Designing a minibinder for a PemK/MazF family toxin

The target is a type II toxin-antitoxin system PemK/MazF family toxin from Actinomycetes.

Target sequence: MRQIYKVPLDKVRPVLVLTRSGARRILKYVTVAPIVSTSSGRLSELKVGKSNGLGGDAYVSLDNVQTIEARLLDKPIGSLSEEQEKELARKITLAYDLEIFEDNS

Starting binder: SRREFRRLNEEYASQIPDPEIREQMKVQFETMLYLFLYAILLEQGKEISEEDIDEEDISDETWEKALEILEKFMKREIEKLKSS

Predicted starting complex, target first:
């Protein structure tokens, strides 16, 4: 399950780590998506909240990813649920206009 | 394929003069590659987590789709760097 951390960027902000956990153990950098408290109304937002370790409703901005030093990831504050992992994939599809076949037989 | 990704990654990352930013962008490109592969595989009905993706089991068609979208992403990100 993808983890959420608070990291010192322009200020301390929650982020969703996008880089796979196996890869980030050996990498100097990881890619994250910012989590903001105000919805932009875009289809490319993933809703998160208290069940994920946040203080209230919040939104992962999947079209505004950034890369940070992995050492900034101290302690996770929460993680996505299995349903949110699948919703993440759906939001990635919407954000980047992926053409998907229902069954690749 | 991994070889095709390496070629694209080098082609676009080489356009970034700052070596530290270049290394960061290579990580970003590979991270997004796996998210695109994950999204395509889930839409195909696979029961898989991103951590369990085996590149050798991915069809050429799935690779081609992921890399096509990834190249559009790479172009957009480099344009953002040039305009900032």
């Amino acid at each position: 399950m993808r983890q959420i951390y608070k990291v010192p960027l322009d200020k301390v902000r929650p982020v969703l780590v996008l880089t796979r956990s196996g890869a980030r153990r050996i990498l100097k950098y990881v890619t994250v998506a910012p989590i903001v408290s105000t919805s932009s109304g875009r289809l490319s937002e993933l809703k998160v909240g208290k069940s994920n370790g946040l203080g209230g409703d919040a939104y992962v901005s999947l079209d505004n990813v950034q890369t940070i030093e992995a050492r900034l990831l101290d302690k996770p504050i929460g993680s996505l649920s299995e349903e949110q992992e699948k919703e993440l994939a759906r939001k990635i599809t919407l954000a980047y206009d992926l053409e998907i076949f229902e069954d690749n037989s | 394929s991994r070889r095709e990704f390496r070629r694209l990654n080098e082609e676009y990352a080489s356009q970034i003069p700052d070596p530290e930013i270049r290394e960061q962008m290579k990580v970003q490109f590979e991270t997004m590659l796996y998210l695109f592969l994950y999204a395509i595989l889930l839409e195909q009905g696979k029961e898989i987590s991103e951590e369990d993706i085996d590149e050798e089991d991915i069809s050429d068609e799935t690779w081609e789709k992921a890399l096509e979208i990834l190249e559009k992403f790479m172009k957009r990100e480099i344009e953002k760097l040039k305009s900032s």

All structures here are computer models, and the effects on binding are predicted from them rather than measured.

Q: The starting binder is our reference until a mutant beats it. Its loop residue Glu51 lies against target Arg20 and hydrogen-bonds to Ser21. Would E51K likely compromise its hold on the target?

A: Unlikely; the predicted hold stays the same. Lys51 finds no lasting partner, but binder Leu35 and Arg76 make new contacts, which may compensate.

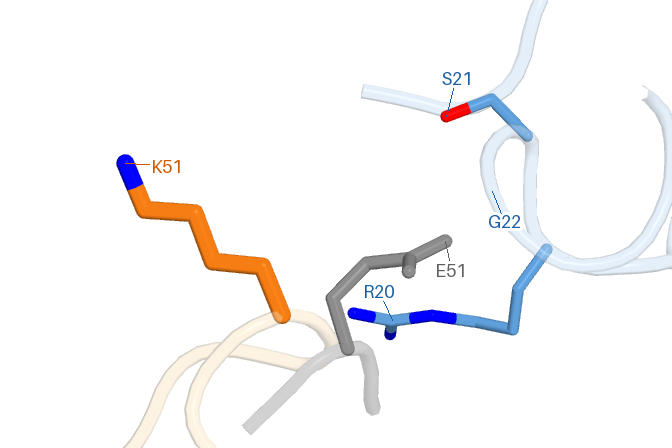
E51K near target Arg20 and Ser21, with the old side chain gray, the new one orange and target residues blue. Each close-up shows one of several predicted models, with close polar atoms joined by dashes; the text follows the consensus of the predictions, so the two can differ.

Q: Binder Glu43, in helix 2, only grazes the target, while loop residue Glu50 forms a salt bridge with target Arg2. Is E43R/E50R better, worse or a tie?

A: A predicted tie. Arg43 pairs with target Asp97, and Arg50 with target Glu82. With both charges available nearby, the binder may simply be trading partners.

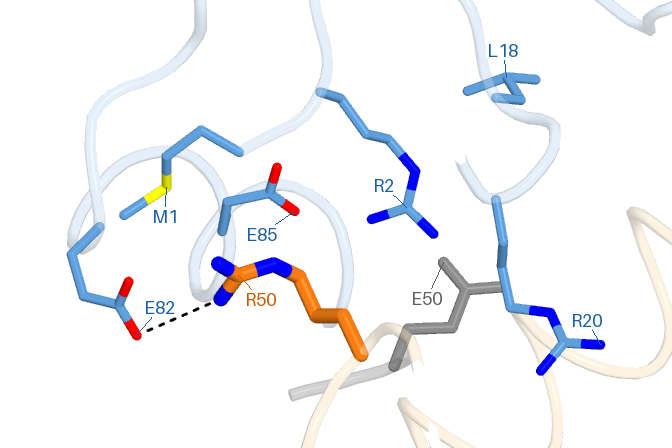
E50R near target Arg2, Arg20, Glu82 and Glu85.

Q: Binder Leu35, in helix 2, touches target Leu18, and Lys65, in helix 3, touches target Phe101. Does L35M/K65T gain or lose affinity?

A: Neither; computed affinity is conserved. Met35 also reaches target Arg2, Leu88 and Ile92, while the shorter Thr65 hardly meets Phe101. A gain and a loss may cancel.

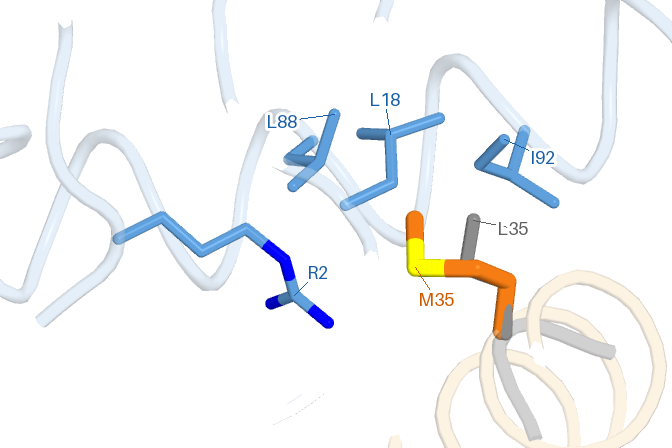
L35M among target Arg2, Leu18, Leu88 and Ile92.

Q: Besides its salt bridge with target Arg2, binder Glu50 touches Arg20. Would E50W weaken the hold?

A: Probably not; the modelled hold is unchanged. Trp50 rests against target Arg2, Arg20 and Glu85. Aromatic rings pair well with arginine, which could make up for the lost bridge.

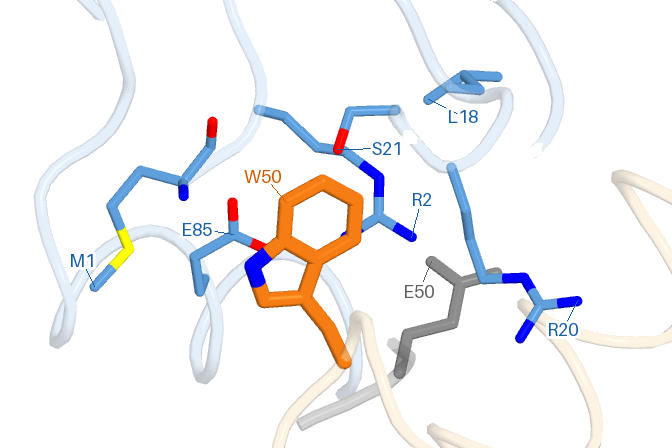
E50W near target Arg2, Arg20 and Glu85.

Q: In helix 2, binder Thr31 hydrogen-bonds to target Thr19, and Met32 touches target Val65 and Tyr96. How would you tag T31H/M32V: better, worse or tie?

A: The prediction is a tie. His31 hydrogen-bonds to the target's Thr19 and Thr31, while Val32 has no stable contact. The binder shifts, and its Leu35 gains neighbors as Glu20 and Glu51 lose hydrogen bonds, perhaps evening things out.

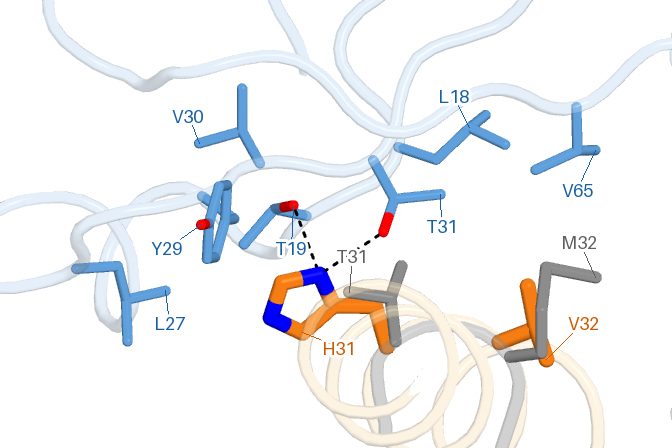
T31H/M32V near target Thr19, Val30, Thr31 and Val65.

Q: Binder Glu20, in helix 2, hydrogen-bonds to target Tyr29 but sits near the like charge of Glu69. Does E20K gain or lose affinity?

A: Neither, by prediction. Lys20 only brushes those two residues. Relief from repulsion may offset the lost hydrogen bond, or both may matter little.

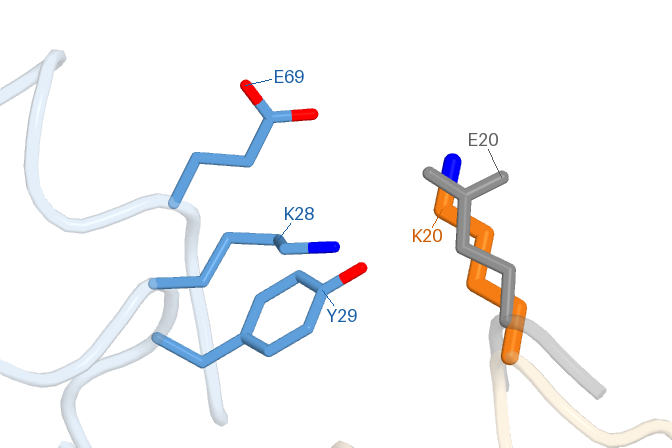
E20K near target Tyr29 and Glu69.

Q: Binder Lys80, in helix 3, makes glancing contact with target Asp63. Would K80N compromise the hold?

A: Unlikely; it is expected to stay level. Asn80 makes no persistent contact, but there was apparently little to lose.

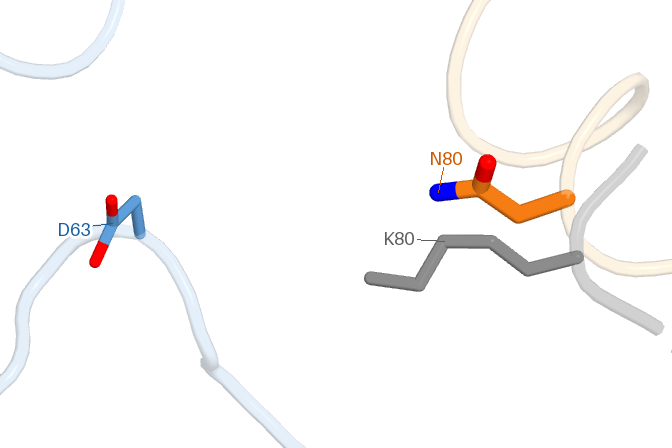
K80N near target Asp63.

Q: Return to binder Glu50, beside target Arg2 and Arg20. Is E50Y better, worse or tied?

A: Tied, as computed. Tyr50 lies against both arginines and hydrogen-bonds to the backbone of target Leu18. This loop position seems to accept acidic, basic and aromatic side chains alike.

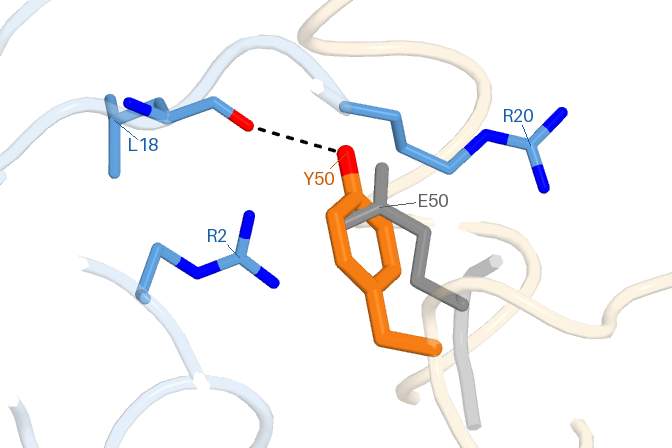
E50Y near target Arg2, Leu18 and Arg20.

Q: Take binder Glu20 again, with its hydrogen bond to target Tyr29. What does E20I do to affinity?

A: Predicted affinity is conserved. Ile20 cannot make that bond and scarcely reaches Tyr29. Together with the lysine result, this suggests the position contributes little overall.

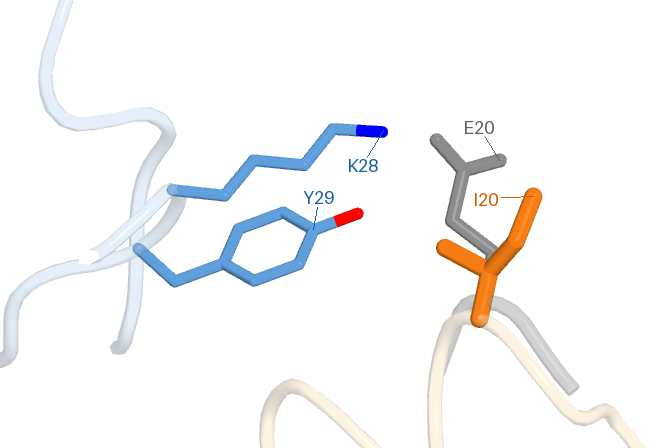
E20I near target Lys28 and Tyr29.

Q: Binder Glu43 skims target Arg90, Thr93, Ile100 and Phe101. Would E43D loosen the hold?

A: Probably not; the model shows the same hold. Asp43 keeps the charge but makes no regular contact, as might be expected on shortening an already marginal side chain.

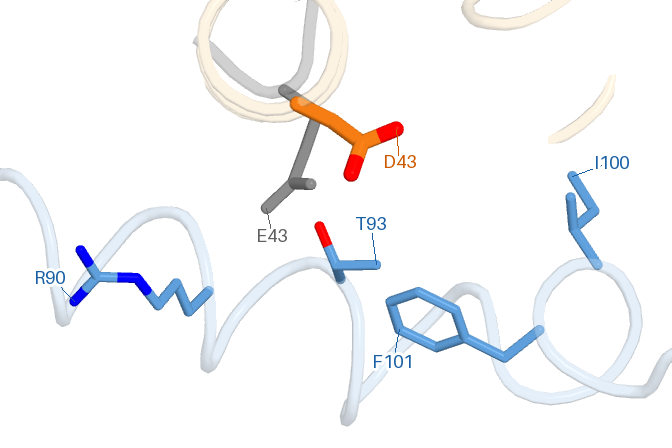
E43D near target Arg90, Thr93, Ile100 and Phe101.

Q: Binder Ala39, in helix 2, sits against Ala89 and Ile92 of a target helix. Binder Phe73, in helix 3, touches target Val65 and Tyr96. Is A39L/F73M better, worse or a tie?

A: Far worse, by prediction, so the reference stands. Leu39 meets target Ala89, Arg90 and Thr93, while Met73 keeps Tyr96 but loses Val65. Leucine may crowd the helices, and methionine may cover the hydrophobic surface less well than a ring. We cannot divide the blame.

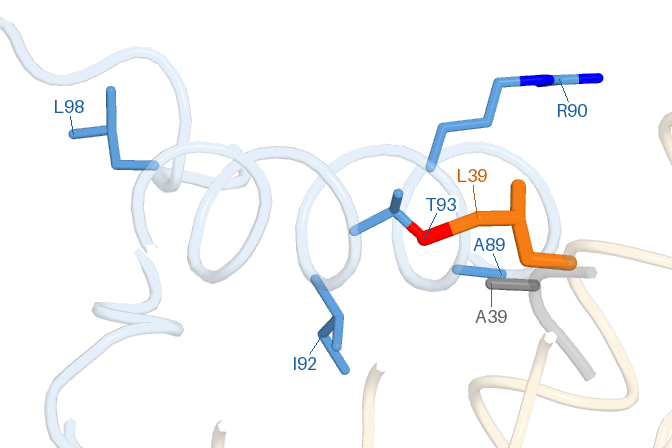
A39L against target Ala89, Arg90, Ile92 and Thr93.

Q: Binder Met32 rests on target Val65 and Tyr96. Does M32R gain or lose affinity?

A: Neither; expected affinity holds steady. Arg32 makes only faint contact, and binder Gln28 and Leu35 switch partners. As with valine here, the neighbors seem able to adjust.

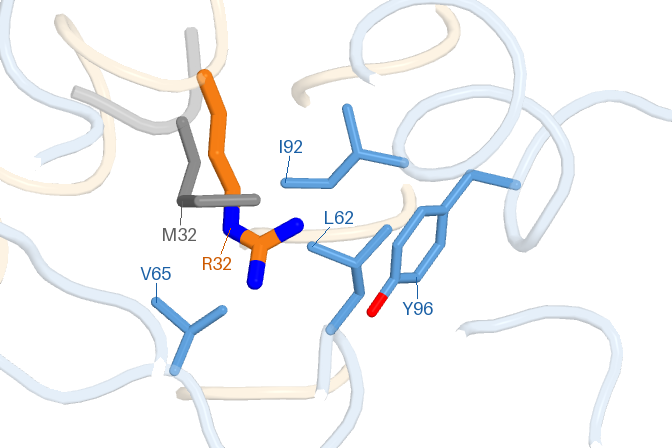
M32R near target Val65, Ile92 and Tyr96.

Q: Consider binder Ala39 alone, facing target Ala89 and Ile92. Would A39I compromise the hold?

A: Yes, the predicted hold is weaker. Ile39 reaches on to target Leu98 and Ile100, but binder Met32, Phe36 and Tyr38 each lose a contact. Extra bulk probably disturbs the surrounding fit, which would also agree with the leucine mutant.

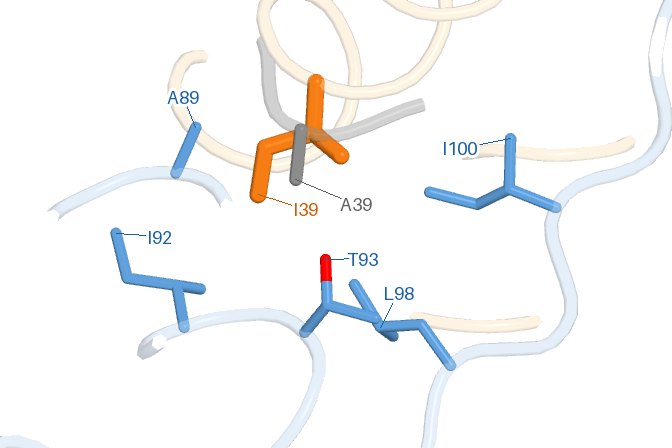
A39I against target Ala89, Ile92, Leu98 and Ile100.

Q: Binder Gln24, in helix 2, lies against the target's strand residues Tyr29 and Thr67. Which tag suits Q24Y: better, worse or tie?

A: Worse, as modelled. Tyr24 touches the same two residues, so the contacts do not explain the loss.

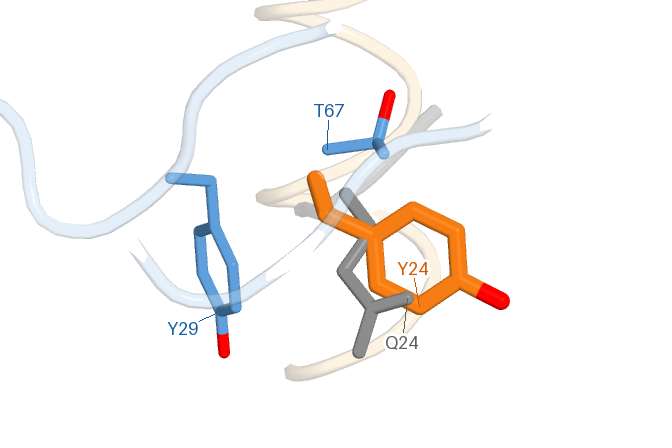
Q24Y beside target Tyr29 and Thr67.

Q: Binder Phe36, in helix 2, contacts target Ile92, Tyr96 and Leu98. Does F36M gain or lose affinity?

A: It gains predicted affinity and becomes the reference. Met36 touches target Thr93 and Tyr96, and the binder shifts, moving its Met32 from target Val65 to Ile92. A slimmer, flexible side chain may let the helix seat more comfortably while staying hydrophobic.

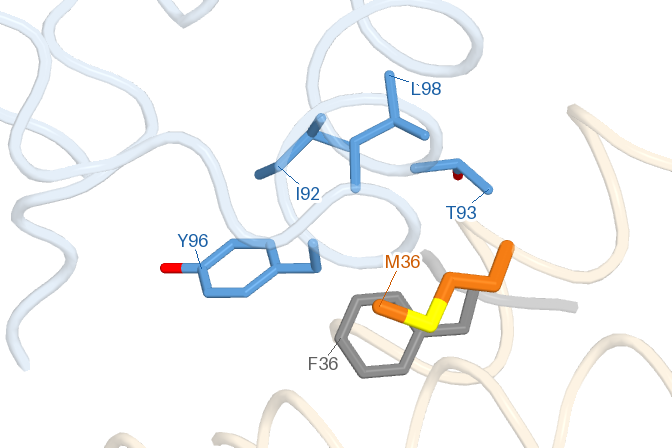
F36M near target Ile92, Thr93, Tyr96 and Leu98.

Q: In helix 2 of this reference, Tyr34 touches target Arg20, and Ala39 touches target Ala89 and Thr93. Would Y34L/A39G compromise the hold?

A: Unlikely; the hold is predicted to tighten, and this mutant becomes the reference. Leu34 has no consistent contact and Gly39 only a faint one, but binder Leu35 now meets target Leu18, Met36 meets Ile92, and Leu42 meets Arg90. Glycine may let the helices approach more closely, consistent with the losses for larger residues at 39, though neither change is tested alone.

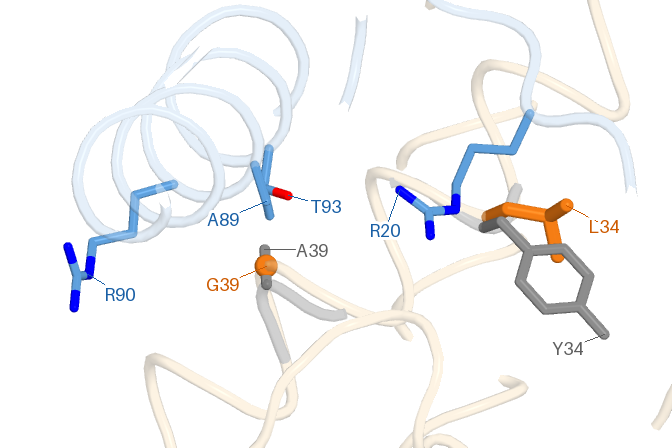
Y34L/A39G near target Arg20, Ala89, Arg90 and Thr93.

Q: Binder Thr31 touches the target's Leu18 and Thr31 and hydrogen-bonds to its Thr19. Is T31D better, worse or a tie?

A: A computed tie, so the reference stays. Asp31 hydrogen-bonds to both target threonines but leaves Leu18. Threonine, histidine and aspartate all keep the bond to Thr19, which may be why they are tolerated.

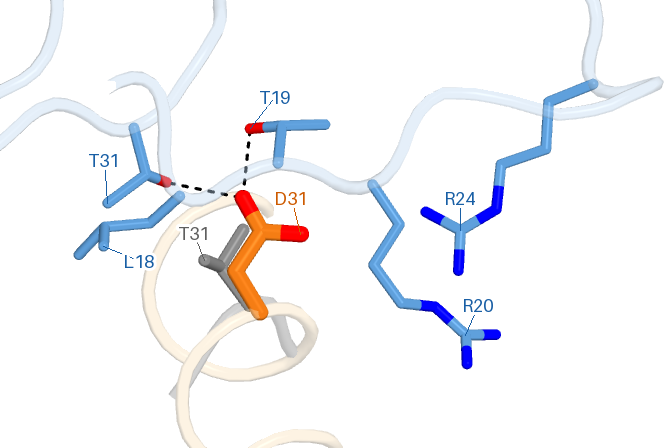
T31D near target Leu18, Thr19 and Thr31.

The best design is therefore Y34L/F36M/A39G, predicted to bind far better than the starting binder, with a confidently modelled interface.

Final binder: SRREFRRLNEEYASQIPDPEIREQMKVQFETMLLLMLYGILLEQGKEISEEDIDEEDISDETWEKALEILEKFMKREIEKLKSS

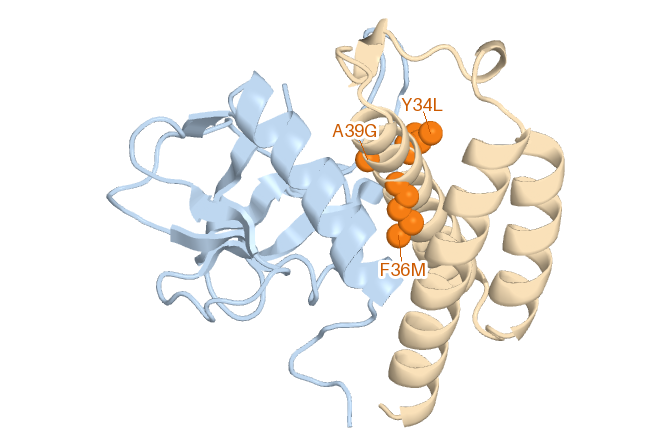
The final complex, with the target pale blue, the binder pale orange and the changed side chains as orange spheres.

What does this target want? The predictions favor a close, largely hydrophobic fit along binder helix 2. Leu35 lies among target Leu18, Leu88, Ala89 and Ile92, while Met32 and Met36 cover Ile92 and Tyr96. Position 36 does better with methionine than phenylalanine. Position 39 appears to need a very small residue, with glycine, accompanied by Leu34, in the best design. From helix 3, Phe73 covers target Val65 and Tyr96 and seems worth keeping.

Polar contacts surround this core. Binder position 31 suits a side chain that can hydrogen-bond to target Thr19, and Gln28 bonds to target Thr67. Binder Lys72 and Arg76 form salt bridges with target Asp97 and Asp103, though no mutant tests these or Gln28. Substitutions at binder positions 20, 43, 50, 51 and 80 make little predicted difference. The predictions argue against bulk at 39, tyrosine in place of Gln24, and the A39L/F73M pair above all.